# Shaping a nanobody against a bacterial sacsin-like domain

How can a binder cover an oily patch of protein without stranding the polar groups within it? The target here was a putative conserved bacterial protein, annotated as resembling the C-terminal domain of the eukaryotic chaperone sacsin. Its largely helical site mixed aromatic and aliphatic side chains with charges and exposed backbone, and burying a polar group is costly unless it gains a partner.

Target sequence: MLDTAIYHCQQAAEKAVKGYLVFCDQEFERTHDIELLVQTAARYAQGFLNWIDVGIKLTPYARIYRYPGYAGEPDSEQVAWALSAAEGLYRFVVSLLPPEIGTE

Starting nanobody (VHH): QVQLVESGGGLVQAGGSLRLSCAASGFSLAGLHVAWYRQAPGKEREWVAAIPGEVDKTKYADSVKGRFTISRDNAKNTVYLQMNSLKPEDTAVYYCYVVDSGAYWGQGTQVTVSA

This is the structural model for those sequences.
Amino acid sequence: MLDTAIYHCQQAAEKAVKGYLVFCDQEFERTHDIELLVQTAARYAQGFLNWIDVGIKLTPYARIYRYPGYAGEPDSEQVAWALSAAEGLYRFVVSLLPPEIGTE
Amino acid sequence: QVQLVESGGGLVQAGGSLRLSCAASGFSLAGLHVAWYRQAPGKEREWVAAIPGEVDKTKYADSVKGRFTISRDNAKNTVYLQMNSLKPEDTAVYYCYVVDSGAYWGQGTQVTVSA
């Protein structure tokens, strides 16, 4: 439950930043490293610099919690933070994109 | 005291051209993703064009592609929208939009294209 939620927070954030890079026609490595993706995106929108710490903290969740039950449950404060952080980064990305891209 | 000010709107005949300017004060546009939106009477605001921090990555709505060109002059802290081959359907208030730590809209400039 909580491990599934925190994994999906990482996935949502990763996909949002990749969506912006696709919009910019920027090639990027196949990676779950949100920090790297955010650093790359900052070249196109400097506001991404405010999200580097979020990228650092969300990135491990792609590996640690990929498989439900494998790593044990994260605590509820960790999940609450991850939901808020991923939502914040997602909203920032959506604010940069046309309403018909990445808004569903 | 962050401010975006659009200018260059006006009345023009179909087939004509206008150049819109979006000048920022209180902050720098360098490195920022800047977009143009427009809103016709009774319609929702529509995305038109964007220029990310690198100028060779400009993006356009299909309805304006080939006719409009967005550009940036960081020395003047200004983003431009060159509008060619204007159509009556381009009639709208045009807004400059930028997001850094917050989202900023200009007050808009009216473009009216007569048949």

Numbering is sequential along each chain and follows no antibody scheme. All structures and effects came from computational prediction, and none was measured.

In the starting model, the binder's CDR1 met target Tyr20, Gln46 and Leu96, while CDR2 lay along Phe23 to Asp25, Arg43 and Tyr44. CDR3 reached target Phe92 and Ser95, and framework Tyr37 and Trp47 covered target Pro99 and Pro98, respectively. Each step applied script-chosen substitutions to the running best, initially this starting nanobody.

## 1. Positions 30 and 52

With glycine in place of Ala30 and methionine in place of Pro52, the variant was predicted to bind far better. In CDR1, residue 30 only grazed target Gln46 either way. In CDR2, proline had rested against target Cys24 and Tyr44, whereas methionine lay against Phe23 and Tyr44. Binder Lys57 gained a salt bridge to target Asp25, and binder Glu54 lost its packing with target Tyr44. A flexible, nonpolar methionine plausibly suited the aromatic rings, although its effect was not isolated. Both substitutions were carried forward.

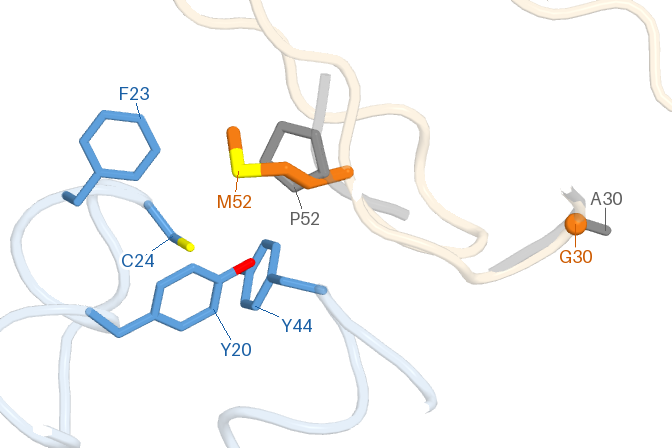
Methionine in place of Pro52 and glycine in place of Ala30 are shown with target Tyr20, Phe23, Cys24 and Tyr44, with old side chains gray, new ones orange and target residues blue. The close-ups each come from a single predicted structure, whose polar contacts are dashed; the description keeps to bonds found in a majority of the models.

## 2. Positions 52 and 99

Isoleucine in place of Met52, with threonine in place of Val99, likely made a far looser binder than the running best. No reliable binding arrangement emerged, so the new contacts were unknown. Isoleucine branches near the backbone and may have lacked methionine's reach toward target Phe23 and Tyr44. Threonine brought a hydroxyl where valine, in CDR3, had met the largely oily surface of target Phe92, Ser95 and Leu96. Neither was kept.

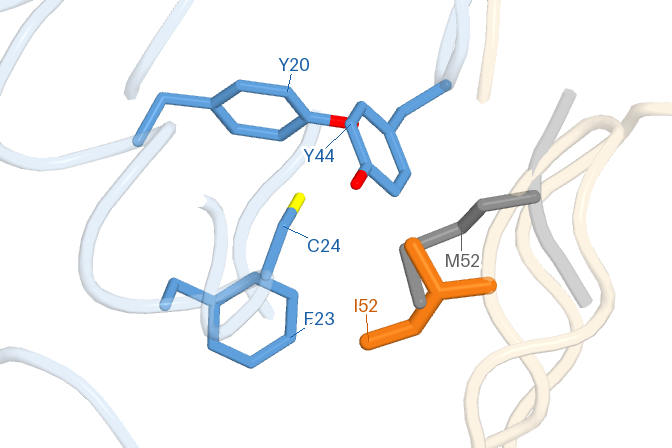
Isoleucine in place of Met52 is shown with target Tyr20, Phe23, Cys24 and Tyr44.

## 3. Positions 32 and 53

Given glycine in place of Leu32 and arginine in place of Gly53, the target was expected to find the binder a much looser partner. The complex could not be modelled with confidence. Leu32 had only brushed target Tyr44 and Gln46, but Gly53 had hydrogen-bonded to Tyr44, backbone to backbone. Such a close approach may have left no room for arginine. The pair was discarded.

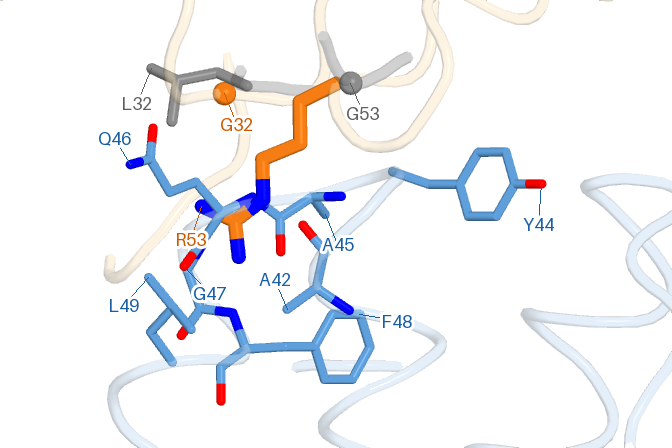
Arginine in place of Gly53 and glycine in place of Leu32, laid onto the earlier pose, are shown with target Tyr44, Ala45 and Gln46.

## 4. Positions 31, 59 and 97

After serine in place of Gly31, tyrosine in place of Lys59 and histidine in place of Tyr97, predicted binding deteriorated sharply. The binder's placement became uncertain. Gly31 and Tyr97 had hydrogen-bonded to the backbones of target Gln46 and Ser95, respectively. Lys59, in CDR2, had leaned on target Phe23, bonded to its backbone and paired with Asp25. Tyrosine could not supply that positive charge, one possible cause among several. All were dropped.

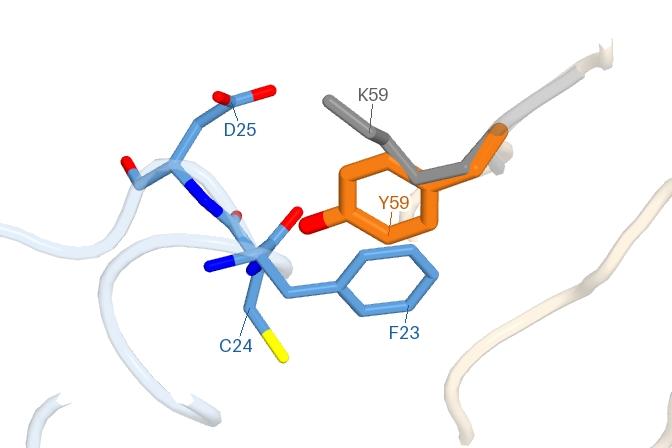
Tyrosine in place of Lys59, laid onto the earlier pose, is shown with target Phe23, Cys24 and Asp25.

## 5. Positions 33 and 97

With isoleucine in place of His33 and histidine in place of Tyr97, the complex was computed to be far less stable. No dependable geometry was found. His33, in CDR1, had nestled against target Tyr20, Ala45 and Leu96, hydrogen-bonding to Tyr20 and the Leu96 backbone. Isoleucine's side chain cannot make such bonds, and histidine at 97 may have been too short to reach target Ser95. The running best stood.

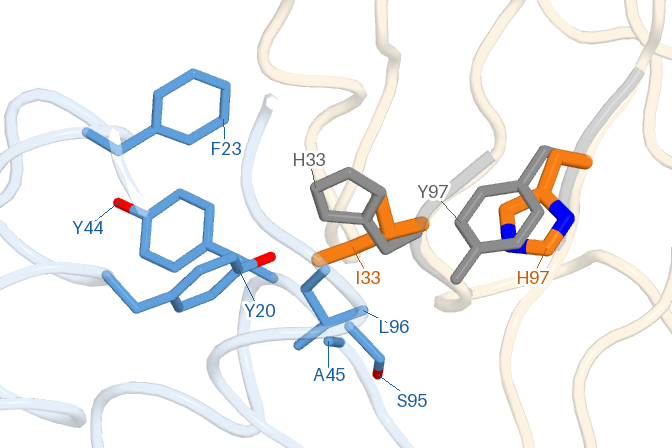
Isoleucine in place of His33 and histidine in place of Tyr97, laid onto the earlier pose, are shown with target Tyr20, Ser95 and Leu96.

## 6. Positions 97 and 99

Leucine in place of Tyr97, with isoleucine in place of Val99, seemed to hurt predicted binding badly. The model offered no trustworthy contacts to inspect. Leucine lacked a donor for the backbone of target Ser95, while isoleucine stayed nonpolar but added bulk beside target Phe92 and Leu96. A missing bond or crowding could each have contributed, and both substitutions were set aside.

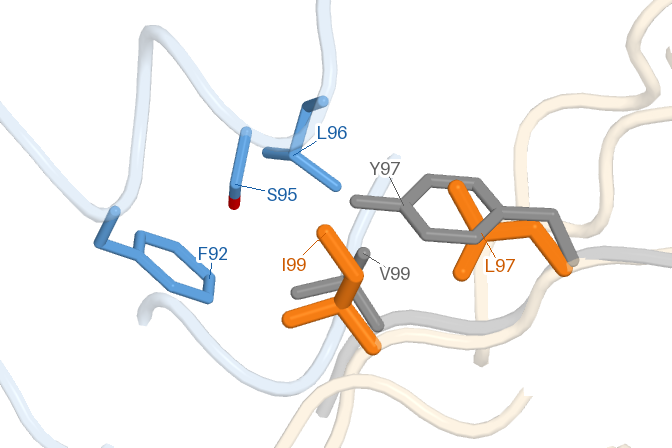
Isoleucine in place of Val99 and leucine in place of Tyr97, laid onto the earlier pose, are shown with target Phe92, Ser95 and Leu96.

## 7. Positions 33 and 97

Next to the running best, a variant with methionine in place of His33 and arginine in place of Tyr97 was predicted to bind far worse. Its position on the target was unresolved. Methionine lacked histidine's ring and its donor for the target Leu96 backbone. Arginine can donate hydrogen bonds, but its charge and flexibility may have made it a poor stand-in for tyrosine at target Ser95. Neither was retained.

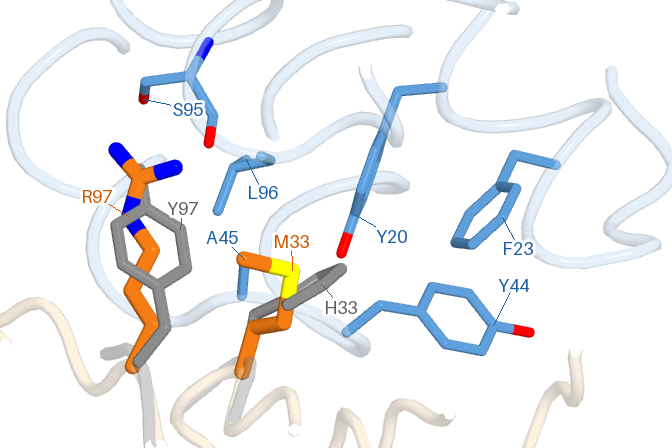
Methionine in place of His33 and arginine in place of Tyr97, laid onto the earlier pose, are shown with target Tyr20, Ser95 and Leu96.

## 8. Positions 32 and 97

Proline in place of Leu32, with isoleucine in place of Tyr97, likely loosened binding greatly. No convincing complex formed in the model. Leu32 had made little contact, but proline restricts the backbone and could have distorted CDR1 between the hydrogen-bonding residues 31 and 33. Isoleucine also removed the hydroxyl available to target Ser95. The variant was rejected.

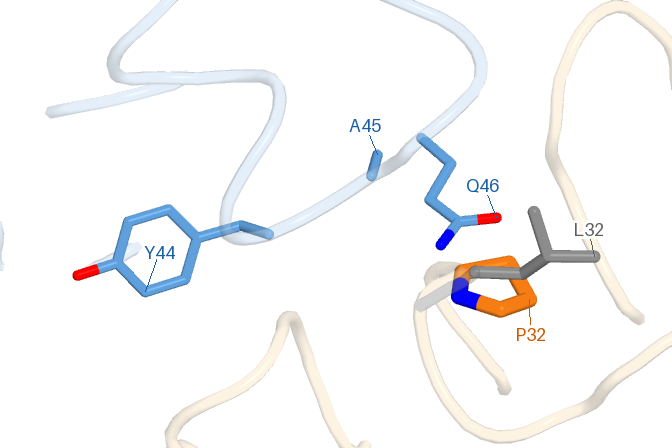
Proline in place of Leu32 is shown with target Tyr44, Ala45 and Gln46.

## 9. Positions 31 and 97

With serine in place of Gly31 and phenylalanine in place of Tyr97, the binder was expected to be a far looser partner. Here the contacts could be read. Ser31 kept the backbone bond to target Gln46 and added packing against it. Phe97 lost the hydrogen bond to target Ser95 and scarcely reached that residue. Since phenylalanine is tyrosine without its hydroxyl, that group was the likelier explanation, though serine could not be cleared. Neither was adopted.

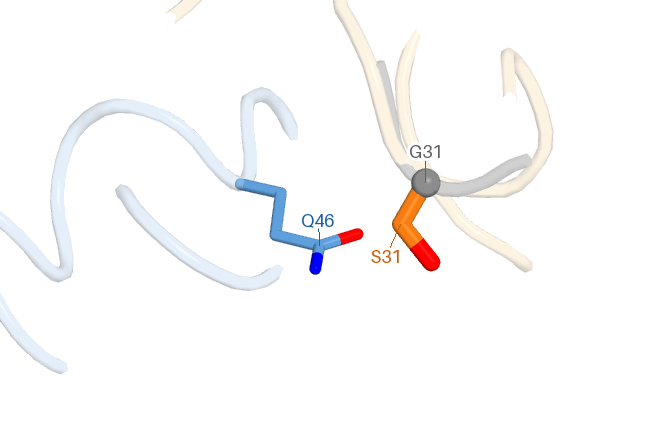
Serine in place of Gly31 is shown with target Gln46.

## 10. Positions 53 and 57

Computed binding fell steeply after phenylalanine in place of Gly53 and glutamate in place of Lys57. The binder could not be placed reliably. Lys57, in CDR2, had lain against target Tyr44 and formed a salt bridge with Asp25, which glutamate would tend to repel. Phenylalanine may also have obstructed the backbone approach to target Tyr44. The running best was unchanged.

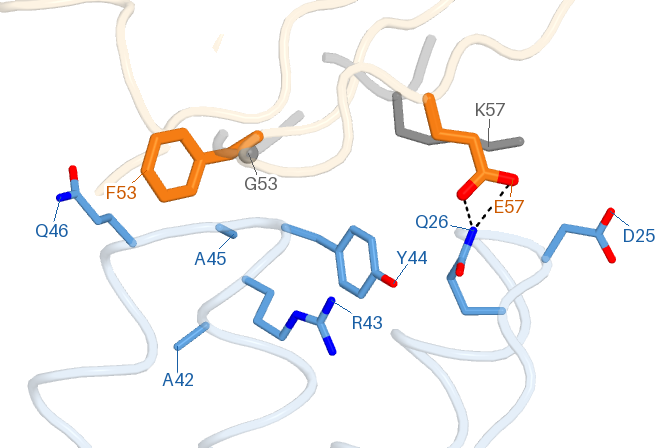
Phenylalanine in place of Gly53 and glutamate in place of Lys57 are shown with target Asp25, Arg43 and Tyr44.

## 11. Positions 31 and 53

Once the binder acquired serine in place of Gly31 and glutamate in place of Gly53, the predicted complex was much less stable. Its geometry was left in doubt. Both glycines had bonded to target backbone, at Gln46 and Tyr44. Serine had preserved its bond in step 9, so suspicion fell more on glutamate, whose bulk may have outweighed any attraction to target Arg43. Both glycines stayed.

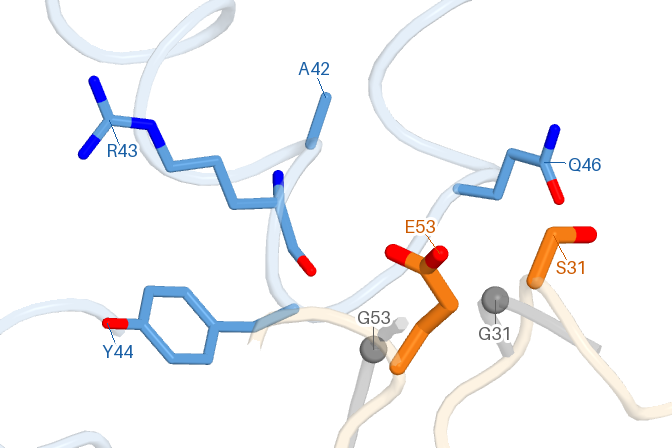
Glutamate in place of Gly53 and serine in place of Gly31, laid onto the earlier pose, are shown with target Arg43, Tyr44 and Gln46.

## 12. Positions 32 and 33

Alanine in place of Leu32, with tyrosine in place of His33, seemed to help predicted binding. Ala32 only skimmed target Gln46. Tyr33 gave up histidine's hydrogen bond to target Tyr20 and its contact with Ala45, but still pressed against Tyr20 and Leu96 and bonded to the Leu96 backbone. Binder Met52 gained contact with target Tyr20 and Cys24, and binder Glu54 gained a backbone bond to target Arg43.

A larger ring that retained a donor may have fitted better, or the smaller alanine may have let the loops settle. The pair entered the running best together.

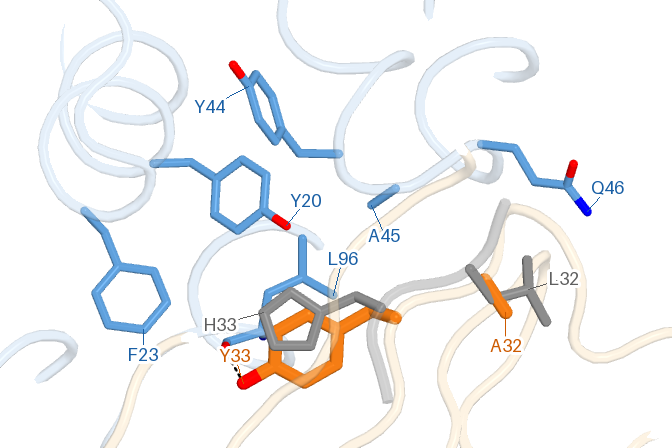
Tyrosine in place of His33 and alanine in place of Leu32 are shown with target Tyr20, Gln46 and Leu96.

## 13. Positions 52 and 55

The variant with proline in place of Met52 and isoleucine in place of Val55 was predicted to bind far worse than the running best. No arrangement was well supported. Met52 had spanned target Tyr20, Phe23, Cys24 and Tyr44, a surface that the original, compact proline probably could not cover. Isoleucine added bulk where Val55, in CDR2, had touched target Arg43 and Tyr44. Neither was carried forward.

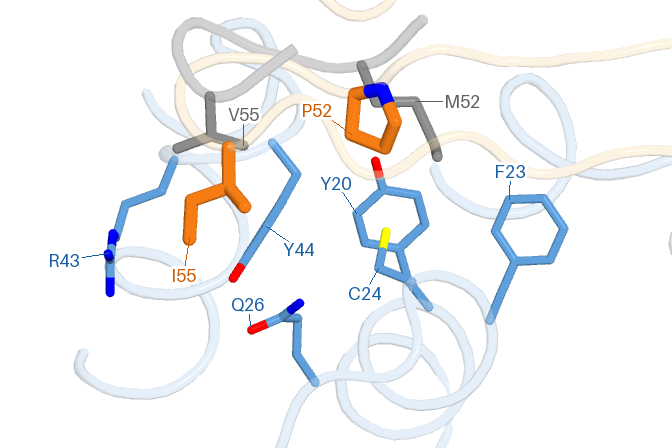
Proline in place of Met52 and isoleucine in place of Val55 are shown with target Phe23, Cys24, Arg43 and Tyr44.

## 14. Positions 31 and 33

Serine in place of Gly31, with leucine in place of Tyr33, likely made a much looser binder. The modelled interface was too uncertain to read. Leucine was oily enough for target Tyr20 and Leu96, but its side chain could not bond to the Leu96 backbone, which may have mattered. Serine's share, beside target Gln46, remained unknown. Both were discarded.

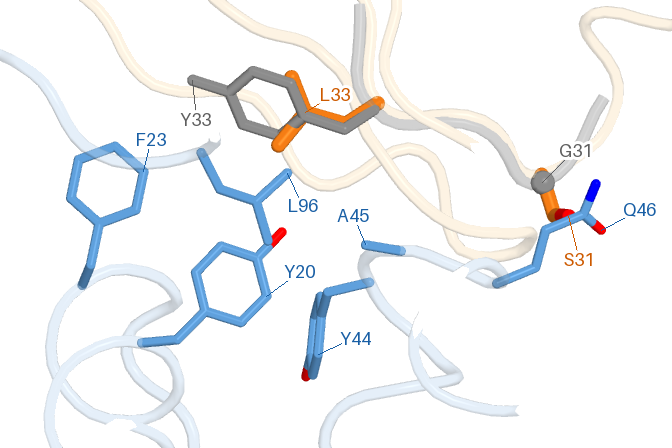
Leucine in place of Tyr33 and serine in place of Gly31, laid onto the earlier pose, are shown with target Tyr20, Gln46 and Leu96.

## 15. Positions 31 and 33

Offered arginine in place of both Gly31 and Tyr33, the target was expected to find a far looser partner. No credible docking resulted. Long, charged side chains replaced a glycine close to target Gln46 and a ring against target Tyr20 and Leu96. Burying charge on that uncharged surface was probably costly. The running best remained.

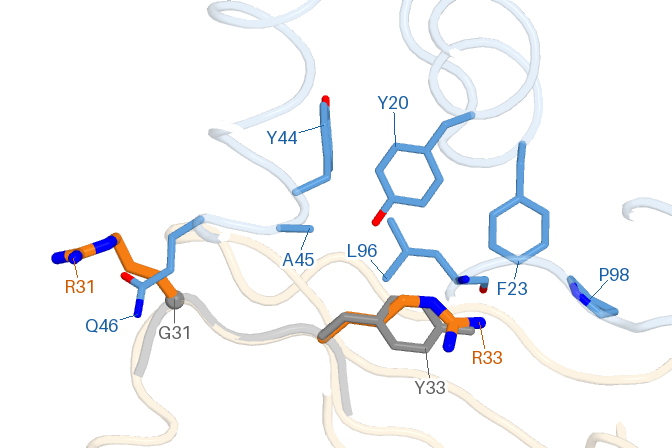
Arginines in place of Tyr33 and Gly31, laid onto the earlier pose, are shown with target Tyr20, Gln46 and Leu96.

## 16. Positions 55, 56 and 102

After threonine in place of Val55, serine in place of Asp56 and threonine in place of Gly102, predicted binding improved. Thr55 kept valine's contacts with target Arg43 and Tyr44 and added a backbone-to-backbone bond with Arg43. Binder Glu54 gained packing against that arginine, while binder Met52 lost touch with target Tyr20.

The new bond did not involve threonine's hydroxyl, suggesting a small adjustment of the loop. Residues 56 in CDR2 and 102 in CDR3 made no lasting target contact before or after, but could have acted indirectly. All three substitutions joined the running best.

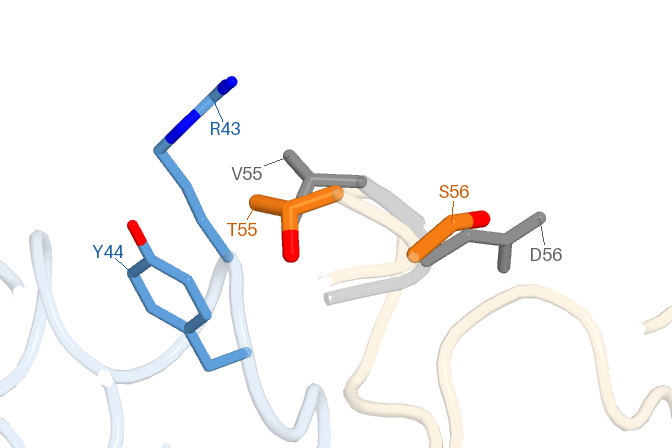
Threonine in place of Val55 and serine in place of Asp56 are shown with target Arg43 and Tyr44.

## 17. Positions 31 and 53

With tyrosine in place of Gly31 and proline in place of Gly53, the complex was computed to be far less stable. The binder found no well-defined seat. Proline lacks a backbone amide hydrogen and restricts loop shape, so it may have disrupted the bond to target Tyr44. Tyrosine may have crowded the approach to target Gln46. Neither was kept.

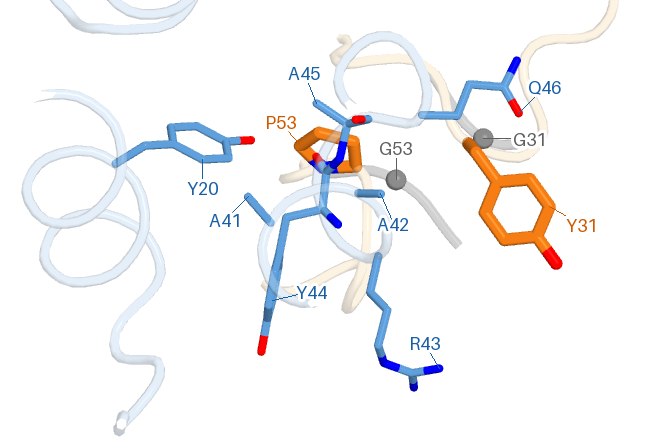
Proline in place of Gly53 and tyrosine in place of Gly31, laid onto the earlier pose, are shown with target Tyr44, Ala45 and Gln46.

## 18. Positions 33 and 54

Asparagine in place of Tyr33, with leucine in place of Glu54, seemed to hurt greatly in the prediction. The new contacts could not be established. Asparagine offered a donor but little surface for target Tyr20 and Leu96. Glu54 had engaged target Arg43 through packing, a backbone bond and a salt bridge, the last impossible for leucine. Either loss could have mattered, and the pair was dropped.

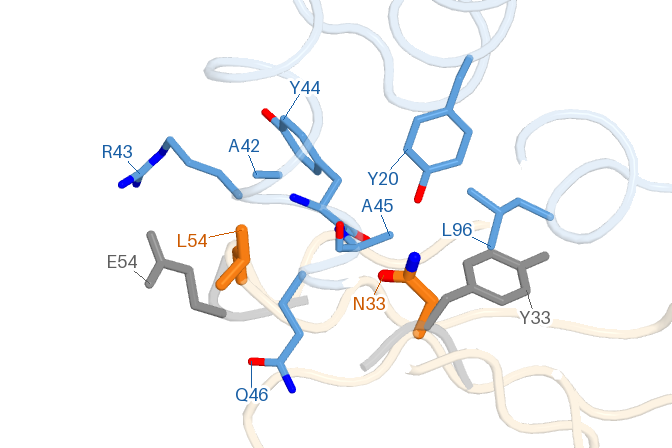
Asparagine in place of Tyr33 and leucine in place of Glu54, laid onto the earlier pose, are shown with target Tyr20, Arg43 and Leu96.

## 19. Positions 31, 55 and 59

Next to the running best, a variant with leucine in place of Gly31, glutamate in place of Thr55 and arginine in place of Lys59 was predicted to bind far worse. Leu31 kept the backbone bond to target Gln46 and added contact there, and Arg59 reproduced lysine's interactions with target Phe23 and Asp25. Glu55, however, lost steady contact with target Arg43 and Tyr44. Binder Lys57 also let go of target Asp25, and binder Ser101 lost its hydrogen bond to target Asn50.

Disturbance of CDR2 was a plausible cause, and a nearby opposite charge had not guaranteed glutamate a salt bridge. None of these substitutions was adopted.

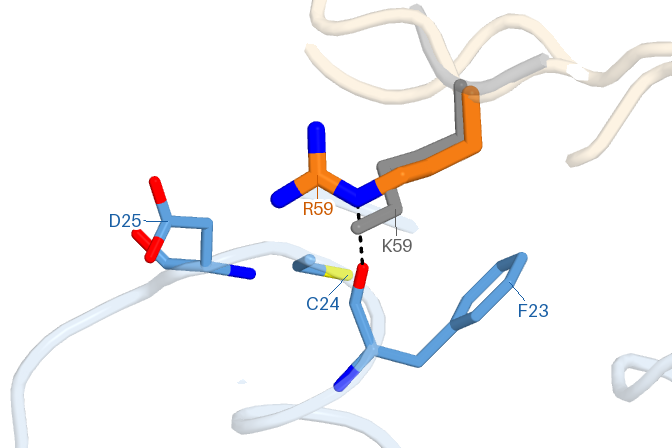
Arginine in place of Lys59 is shown with target Phe23, Cys24 and Asp25.

## The overall best design

The best design came from step 16. It carried Gly30, Ala32, Tyr33, Met52, Thr55, Ser56 and Thr102, had a confidently modelled interface, and was predicted to bind far better than the starting nanobody.

Final sequence: QVQLVESGGGLVQAGGSLRLSCAASGFSLGGAYVAWYRQAPGKEREWVAAIMGETSKTKYADSVKGRFTISRDNAKNTVYLQMNSLKPEDTAVYYCYVVDSTAYWGQGTQVTVSA

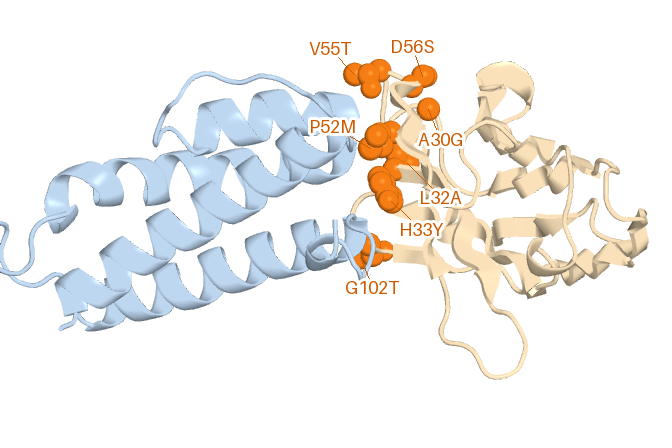
The whole final complex is shown with the target pale blue, the binder pale orange and side chains that differ from the start as orange spheres.

## What this target wants from a binder

Because substitutions always came in groups, each preference is an inference. On the oily patch, the predictions favored flexible, nonpolar Met52 against target Phe23, Cys24 and Tyr44, and retained compact Val99 against target Phe92 and Leu96. They also favored rings that can donate a hydrogen bond to target backbone: Tyr33 at target Leu96, and Tyr97 at target Ser95.

Where backbones met, the favored design kept Gly31 at target Gln46 and Gly53 at target Tyr44, with small Thr55 beside target Arg43. Charges were complementary, with binder Glu54 facing target Arg43 and binder Lys57 and Lys59 facing target Asp25. The binder's Tyr37, Trp47, Asp100 and Ser101 completed the interface but were never varied.

The predictions disfavored variants that replaced Tyr97, put a non-aromatic residue at 33, added a side chain at 31 or 53, shortened the reach of 52, or removed the matching charges in CDR2. Overall, they favored covering the nonpolar surface while giving the target's exposed backbone its hydrogen-bond partners.